# Stepwise mutation of a minibinder against a haloacid dehalogenase

The target is a haloacid dehalogenase from Actinopolyspora.

Target sequence: MRTALSALVTDYGGVLDDHGTEQPGARAPLLVRLGELRERGVATALLSNGNSVPPEVADAGVLDVMVLSAEVGTSKPDPAIYHLTAEFLGVSPRNCVFVDDVARNVSAAVRTGMVGVLHRDVASTLDELAVLFE

Starting binder sequence: MDEVLEYVLEQIEELQGDDSYEVDEEDTDDEYEIIVINKEKGKRVVLVVDKEDDVIYIKSNNDDDGSGTKTNDGEIIMKVILKKLQ

A model of the two together, with the target as the first chain:
Amino acid sequence: MRTALSALVTDYGGVLDDHGTEQPGARAPLLVRLGELRERGVATALLSNGNSVPPEVADAGVLDVMVLSAEVGTSKPDPAIYHLTAEFLGVSPRNCVFVDDVARNVSAAVRTGMVGVLHRDVASTLDELAVLFE
Amino acid sequence: MDEVLEYVLEQIEELQGDDSYEVDEEDTDDEYEIIVINKEKGKRVVLVVDKEDDVIYIKSNNDDDGSGTKTNDGEIIMKVILKKLQ
Repeated sequence: MRTALSALVTDYGGVLDDHGTEQPGARAPLLVRLGELRERGVATALLSNGNSVPPEVADAGVLDVMVLSAEVGTSKPDPAIYHLTAEFLGVSPRNCVFVDDVARNVSAAVRTGMVGVLHRDVASTLDELAVLFE
Repeated sequence: MDEVLEYVLEQIEELQGDDSYEVDEEDTDDEYEIIVINKEKGKRVVLVVDKEDDVIYIKSNNDDDGSGTKTNDGEIIMKVILKKLQ
């Protein structure tokens, strides 16, 4: 049986709010890509150590699950929050791609079985996601 | 990690049965790199074994150190390598 990547878990800060070279009024490119993947049947989650979800993300209709550390009582890089996120999505960690701009959070995701992508810039992250989900 | 690397090296060796592929290795203080080249398509991919963190990843197209796809799943590693070599 081949391993199937069927979920995308992403941070907000430094990832979904990264506009790259786009004007401030345009939707962030990774938020657009998240919606495109969701329309293709990829399960989508936000996993944030923050307290809240910005309205432009919450209202975009691109997330199946939102996990905030303040609400669940654990945080990245604790393995528990990655397992909890996959559970809420109804998938195994091994089916998840995890994107974050903090290296230790990415490494922790990999240790739970997820595929990690360290976000450095929009173009590189979009390229990696295209390879992983195509 | 050693089991995953052995699997990936075996798969790369099988790929070399096709003369269009070249494989180079570079061993530095911090990293062991495997470079796979598809000469027919003019594509290359770099697999990195980080000696300190004991982590395998495939470099992004932008040649940034430490970036790219990280996974302990040898089948996903090979999927990414093969897709990048197409």

All structures and effects on binding described here are computed predictions that have not been tested by experiment.

## 1. Binder positions 61 and 83

Mutating asparagine 61 to serine and lysine 83 to leucine leaves computed binding about level with the reference, the best design so far, which here is the starting binder. Loop residue Asn61 only grazes target Asp127, and serine makes no lasting contact. On the binder's second helix, Leu83 packs against target Val131 and Glu134 but cannot make the lysine's hydrogen bonds to their backbone. Binder Asp73 also loses its hydrogen bond to target Thr3. Neither mutation is kept.

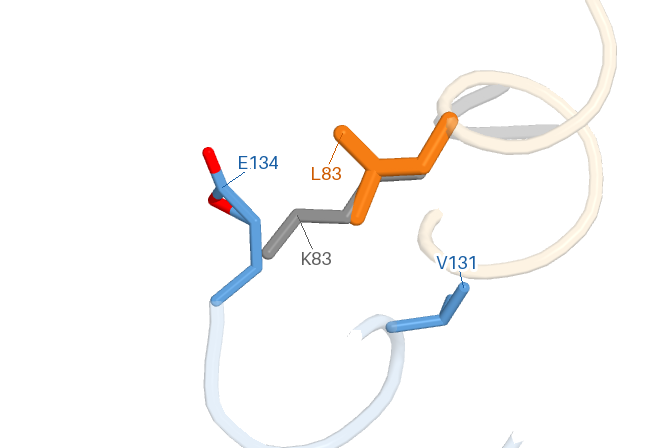
Lysine 83 to leucine beside target Val131 and Glu134, with the old side chain in gray, the new one in orange and target residues in blue. Here and below, any dashes link polar atoms that lie close in one sampled model; some don't hold up in repeat predictions, and the text doesn't count them.

## 2. Binder positions 69 and 70

Changing threonine 69 to isoleucine and lysine 70 to glutamate is predicted to improve binding. Both lie on the binder's fifth strand, which pairs with a target strand. Ile69 gives up a hydrogen bond to target Glu128 and packs against both that residue and Leu132. Glu70 retains the backbone pairing with target Gly116, while adding a hydrogen bond to Ser107 and packing on Val110. Either mutation could account for the gain, and the pair enters the reference.

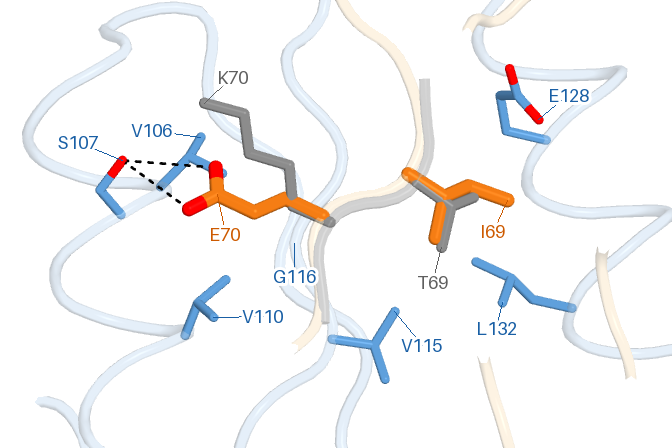
Threonine 69 to isoleucine and lysine 70 to glutamate, with target Ser107, Val110, Gly116, Glu128 and Leu132 among the residues drawn.

## 3. Binder position 70

With glutamate 70 mutated to aspartate, computed binding goes down. Aspartate stays paired with target Gly116 and packs on it, but the contacts with Ser107 and Val110 disappear. It has the same charge and is one methylene shorter, which suggests that reach matters here. Glu70 stays.

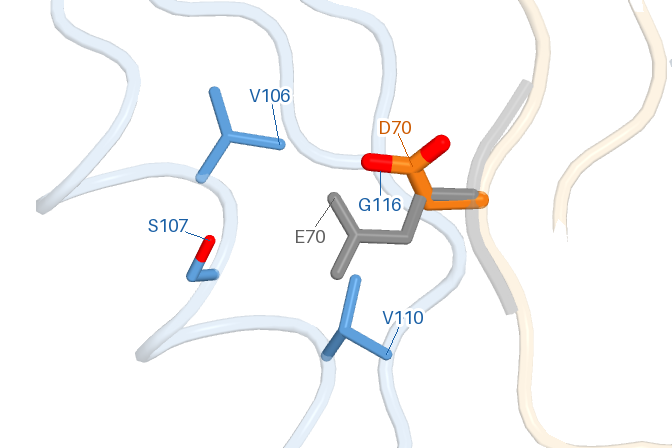
Glutamate 70 to aspartate, shown with target Val106, Ser107, Val110 and Gly116.

## 4. Binder position 53

Aspartate 53 to glutamate has essentially no predicted effect. Neither side chain makes a persistent contact with the target from this loop, so the extra length probably has nothing to act on. The reference is unchanged.

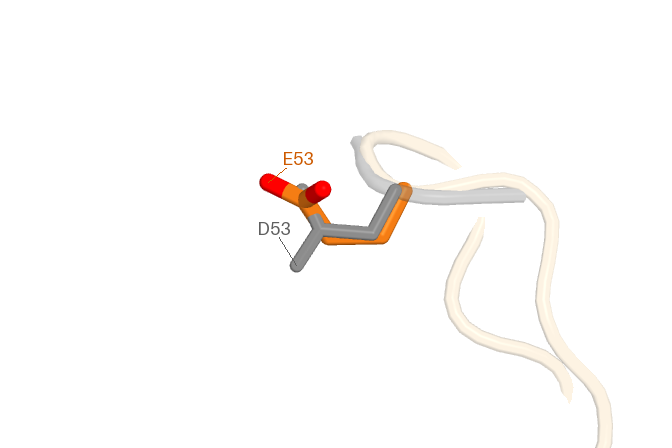
Aspartate 53 to glutamate, with no target residue near enough to draw.

## 5. Binder position 60

Mutating serine 60 to asparagine makes the binder about as likely to bind as the reference, by the model. The loop serine only brushes Ser124 and Glu128 on a target helix, whereas asparagine packs against and hydrogen bonds to both. These contacts bring no clear benefit, perhaps because they replace similar bonds to water. Ser60 is retained.

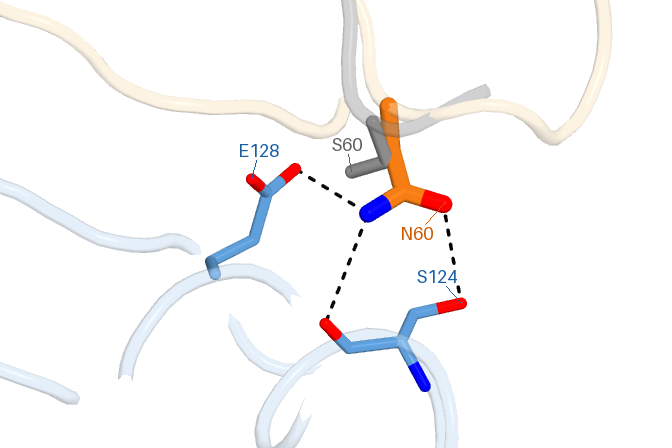
Serine 60 to asparagine beside target Ser124 and Glu128.

## 6. Binder position 71

For threonine 71 to serine, the predicted effect is neutral. This strand threonine packs on target Val115, while serine, lacking its methyl group, meets Val110 and Val115 only lightly. Binder Asn72 gains packing on target Val110, and binder Lys83 loses packing on target Glu134. The smaller residue appears tolerated, but it is not adopted.

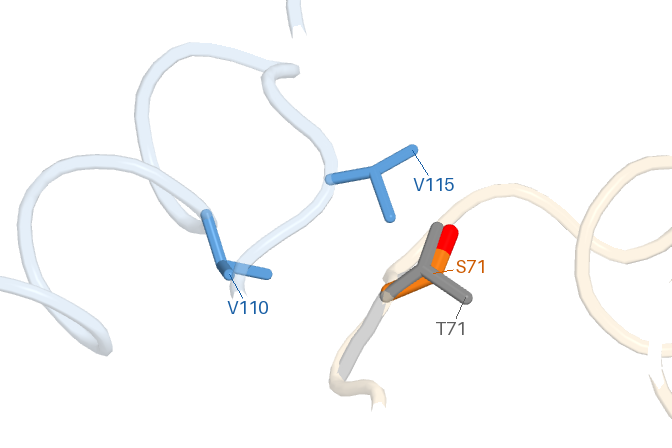
Threonine 71 to serine, shown with target Val110 and Val115.

## 7. Binder position 79

When lysine 79 is changed to phenylalanine, computed binding goes up. In the reference, this lysine on the second helix has no stable contact with the target. The aromatic ring packs against Met1 and Thr3 at the target's N-terminus, plausibly covering nonpolar surface that a flexible, charged side chain leaves exposed. Although binder Lys83 loses packing on target Glu134, this design becomes the reference.

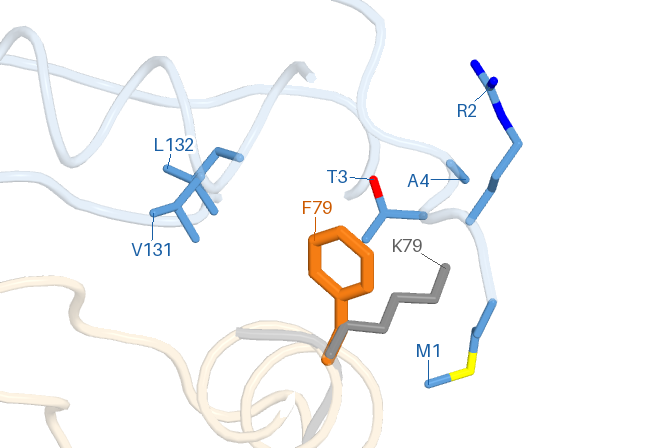
Lysine 79 to phenylalanine, with target Met1 to Ala4, Val131 and Leu132.

## 8. Binder position 60

Serine 60 to tyrosine is predicted to impair binding severely. Tyrosine hydrogen bonds to target Glu128 and packs on it, where serine has only glancing contacts. Elsewhere, binder Ile76 gains packing on target Thr3 and binder Glu70 loses packing on target Ser107. These changes do not explain so large a drop. Since asparagine is tolerated, the ring may be too bulky for this loop position. The mutation is discarded.

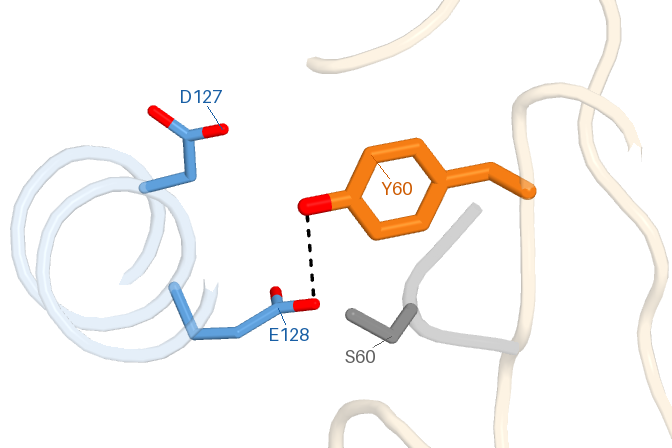
Serine 60 to tyrosine near target Asp127 and Glu128, with the old binder laid onto the new pose.

## 9. Binder position 80

The predicted effect of valine 80 to asparagine is strongly negative. Valine packs from the second helix onto target Val131, whereas asparagine makes only faint contact with Glu128, Val131 and Leu132. Binder Lys83 also loses its hydrogen bond to the backbone of target Glu134, though binder Ile69 gains packing on target Val115. A polar amide is probably a poor match for this largely hydrophobic patch. Val80 remains.

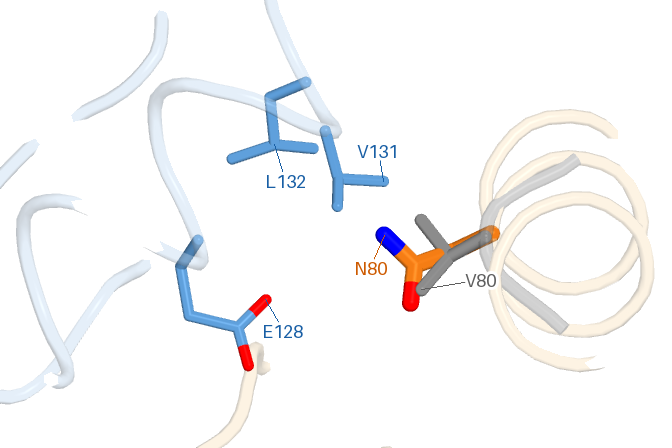
Valine 80 to asparagine, shown with target Glu128, Val131 and Leu132.

## 10. Binder position 64

Computed binding hardly moves when aspartate 64 is mutated to proline. The loop aspartate's marginal contact with target Arg120 disappears. Binder Asn62 gains a hydrogen bond to target Asp127, while binder Ile76 loses packing on target Leu5. The aspartate seems to contribute little, and the reference stands.

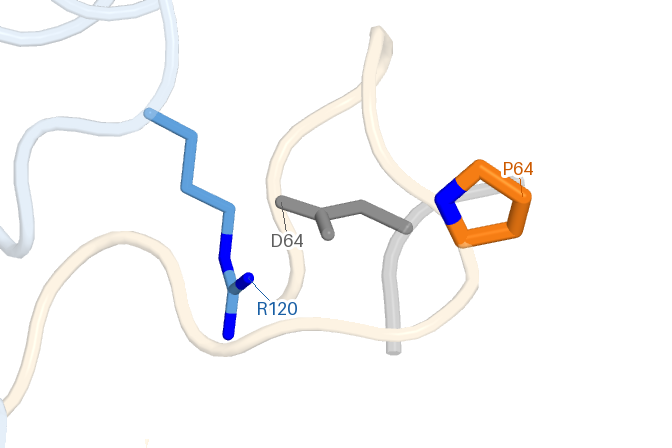
Aspartate 64 to proline beside target Arg120.

## 11. Binder position 71

With threonine 71 changed to lysine, the binder is far less likely to bind, by the model. Packing on target Val115 is lost, lysine finds no steady partner, and the pose shifts. Binder Ile69 leaves target Glu128 and Leu132, and binder Glu70 loses its hydrogen bond to target Ser107. Binder Asp53 and Asp65 form salt bridges with target Arg111 and Arg120, respectively, and binder Val55 packs on target Val110, but these do not compensate. The long, charged side chain probably cannot fit where threonine sits, and it is not kept.

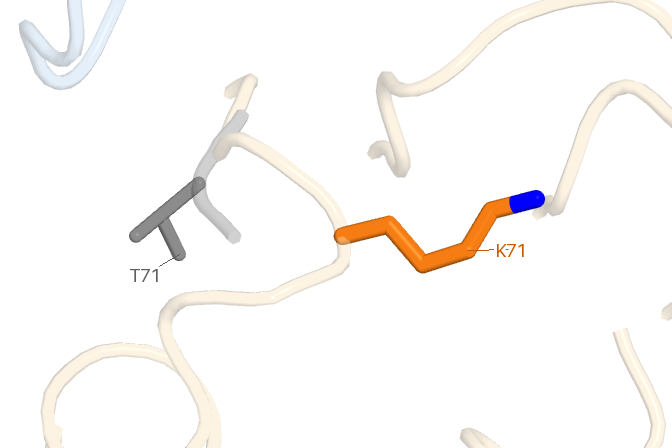
Threonine 71 to lysine, with the old binder laid onto the new pose and no target residue near enough to draw.

## 12. Binder position 71

Threonine 71 to phenylalanine sends computed binding sharply down. Phenylalanine packs on target Val115, as threonine does, so the contacts alone do not account for the result. With serine tolerated and both lysine and phenylalanine disfavored, the likeliest constraint is size. Thr71 stays in the reference.

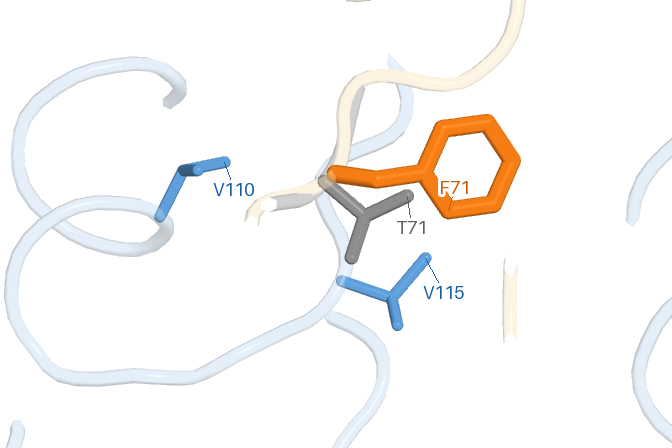
Threonine 71 to phenylalanine, shown with target Val110 and Val115.

## 13. Binder position 70

The predicted effect of glutamate 70 to tyrosine is positive. Tyrosine keeps the backbone pairing with target Gly116 and trades contacts with Ser107 and Val110 for packing on Val106, Gly116 and Leu118. Binder Gly68 now forms a backbone hydrogen bond with target Leu118, extending the strand pairing. Binder Asp65 packs on target Arg120, although it also nears the like-charged Asp121, and binder Ile76 loses packing on target Leu5.

Because glycine has no side chain, target Gly116 probably leaves room for a ring to lie across the nearby hydrophobic residues, a surface that aspartate would be too short and polar to cover. Tyr70 joins the reference.

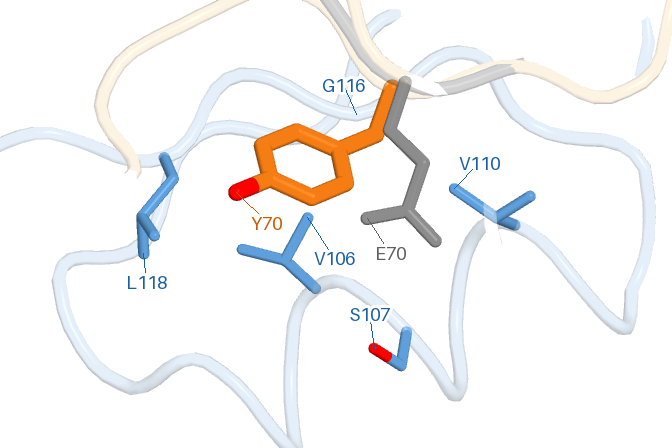
Glutamate 70 to tyrosine, with target Val106, Ser107, Val110, Gly116 and Leu118.

## 14. Binder position 76

Isoleucine 76 to leucine is predicted neither to improve nor to impair binding appreciably. Both pack from the second helix onto target Val115, and leucine also reaches Leu132. However, binder Phe79 loses its packing on target Met1 and Thr3, and binder Lys83 loses its hydrogen bond to the backbone of target Val131. The gain and losses may offset each other. Ile76 is retained.

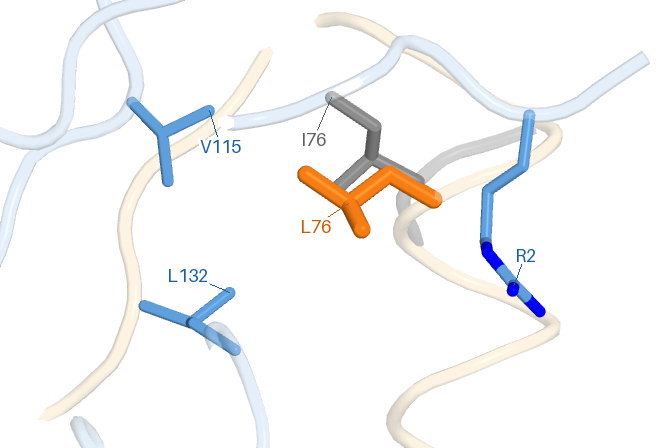
Isoleucine 76 to leucine, shown with target Arg2, Val115 and Leu132.

## 15. Binder position 52

Mutating glutamate 52 to lysine leaves computed binding much the same. Neither residue engages the target steadily from this loop, which likely explains why reversing the charge matters so little. The mutation is not carried forward.

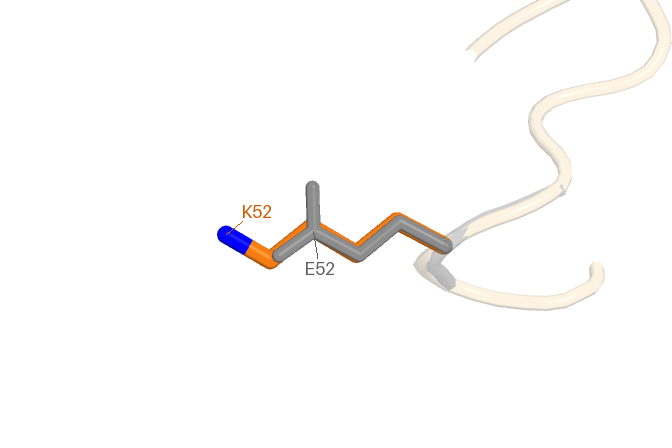
Glutamate 52 to lysine, with no target residue near enough to draw.

## 16. Binder position 71

Threonine 71 to serine, now in a reference containing Tyr70 and Phe79, again has a neutral predicted effect. As in step 6, packing on target Val115 gives way to light contact with Val110 and Val115. This time binder Ile76 gains packing on target Thr3. The result agrees with a preference for small residues at position 71, and the reference is unchanged.

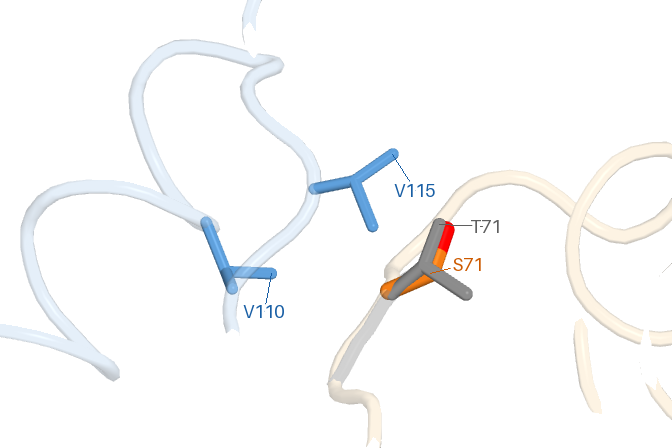
Threonine 71 to serine in the later reference, beside target Val110 and Val115.

## The final design

The best design is the reference established in step 13. It differs from the starting binder by threonine 69 to isoleucine, lysine 70 to tyrosine and lysine 79 to phenylalanine. By the model, it is far more likely to bind than the start, and its interface is predicted with confidence.

Final binder sequence: MDEVLEYVLEQIEELQGDDSYEVDEEDTDDEYEIIVINKEKGKRVVLVVDKEDDVIYIKSNNDDDGSGIYTNDGEIIMFVILKKLQ

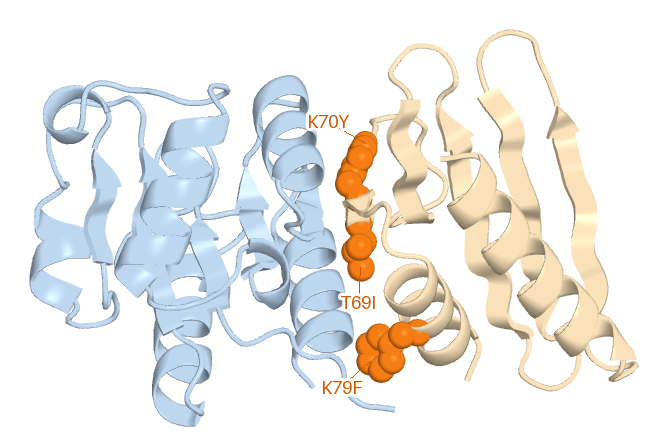
The whole final complex, with the target in pale blue, the binder in pale orange and side chains that differ from the start as orange spheres.

## What this target wants from a binder

The predictions favor a binder strand that pairs through its backbone, at positions 68 and 70, with target Leu118 and Gly116. Position 70 does best with tyrosine, which covers target Val106 and Leu118. Position 71 suits a small residue, threonine or serine, beside target Val115. Isoleucine at position 69 packs on target Glu128 and Leu132, although its benefit is never isolated.

On the binder's second helix, the predictions favor nonpolar side chains: isoleucine or leucine at 76 against target Val115, phenylalanine at 79 toward the target's N-terminus, and valine at 80 against target Val131. Alongside these, binder Lys83 hydrogen bonds to the backbone of target Val131 and Glu134, and binder Lys84 forms a salt bridge with target Glu128.

The model disfavors large side chains at binder positions 60 and 71, a short acidic one at 70 and a polar amide at 80. The mutations tried at loop positions 52, 53 and 64 make little predicted difference, and extra hydrogen bonds from position 60 do not by themselves raise computed binding.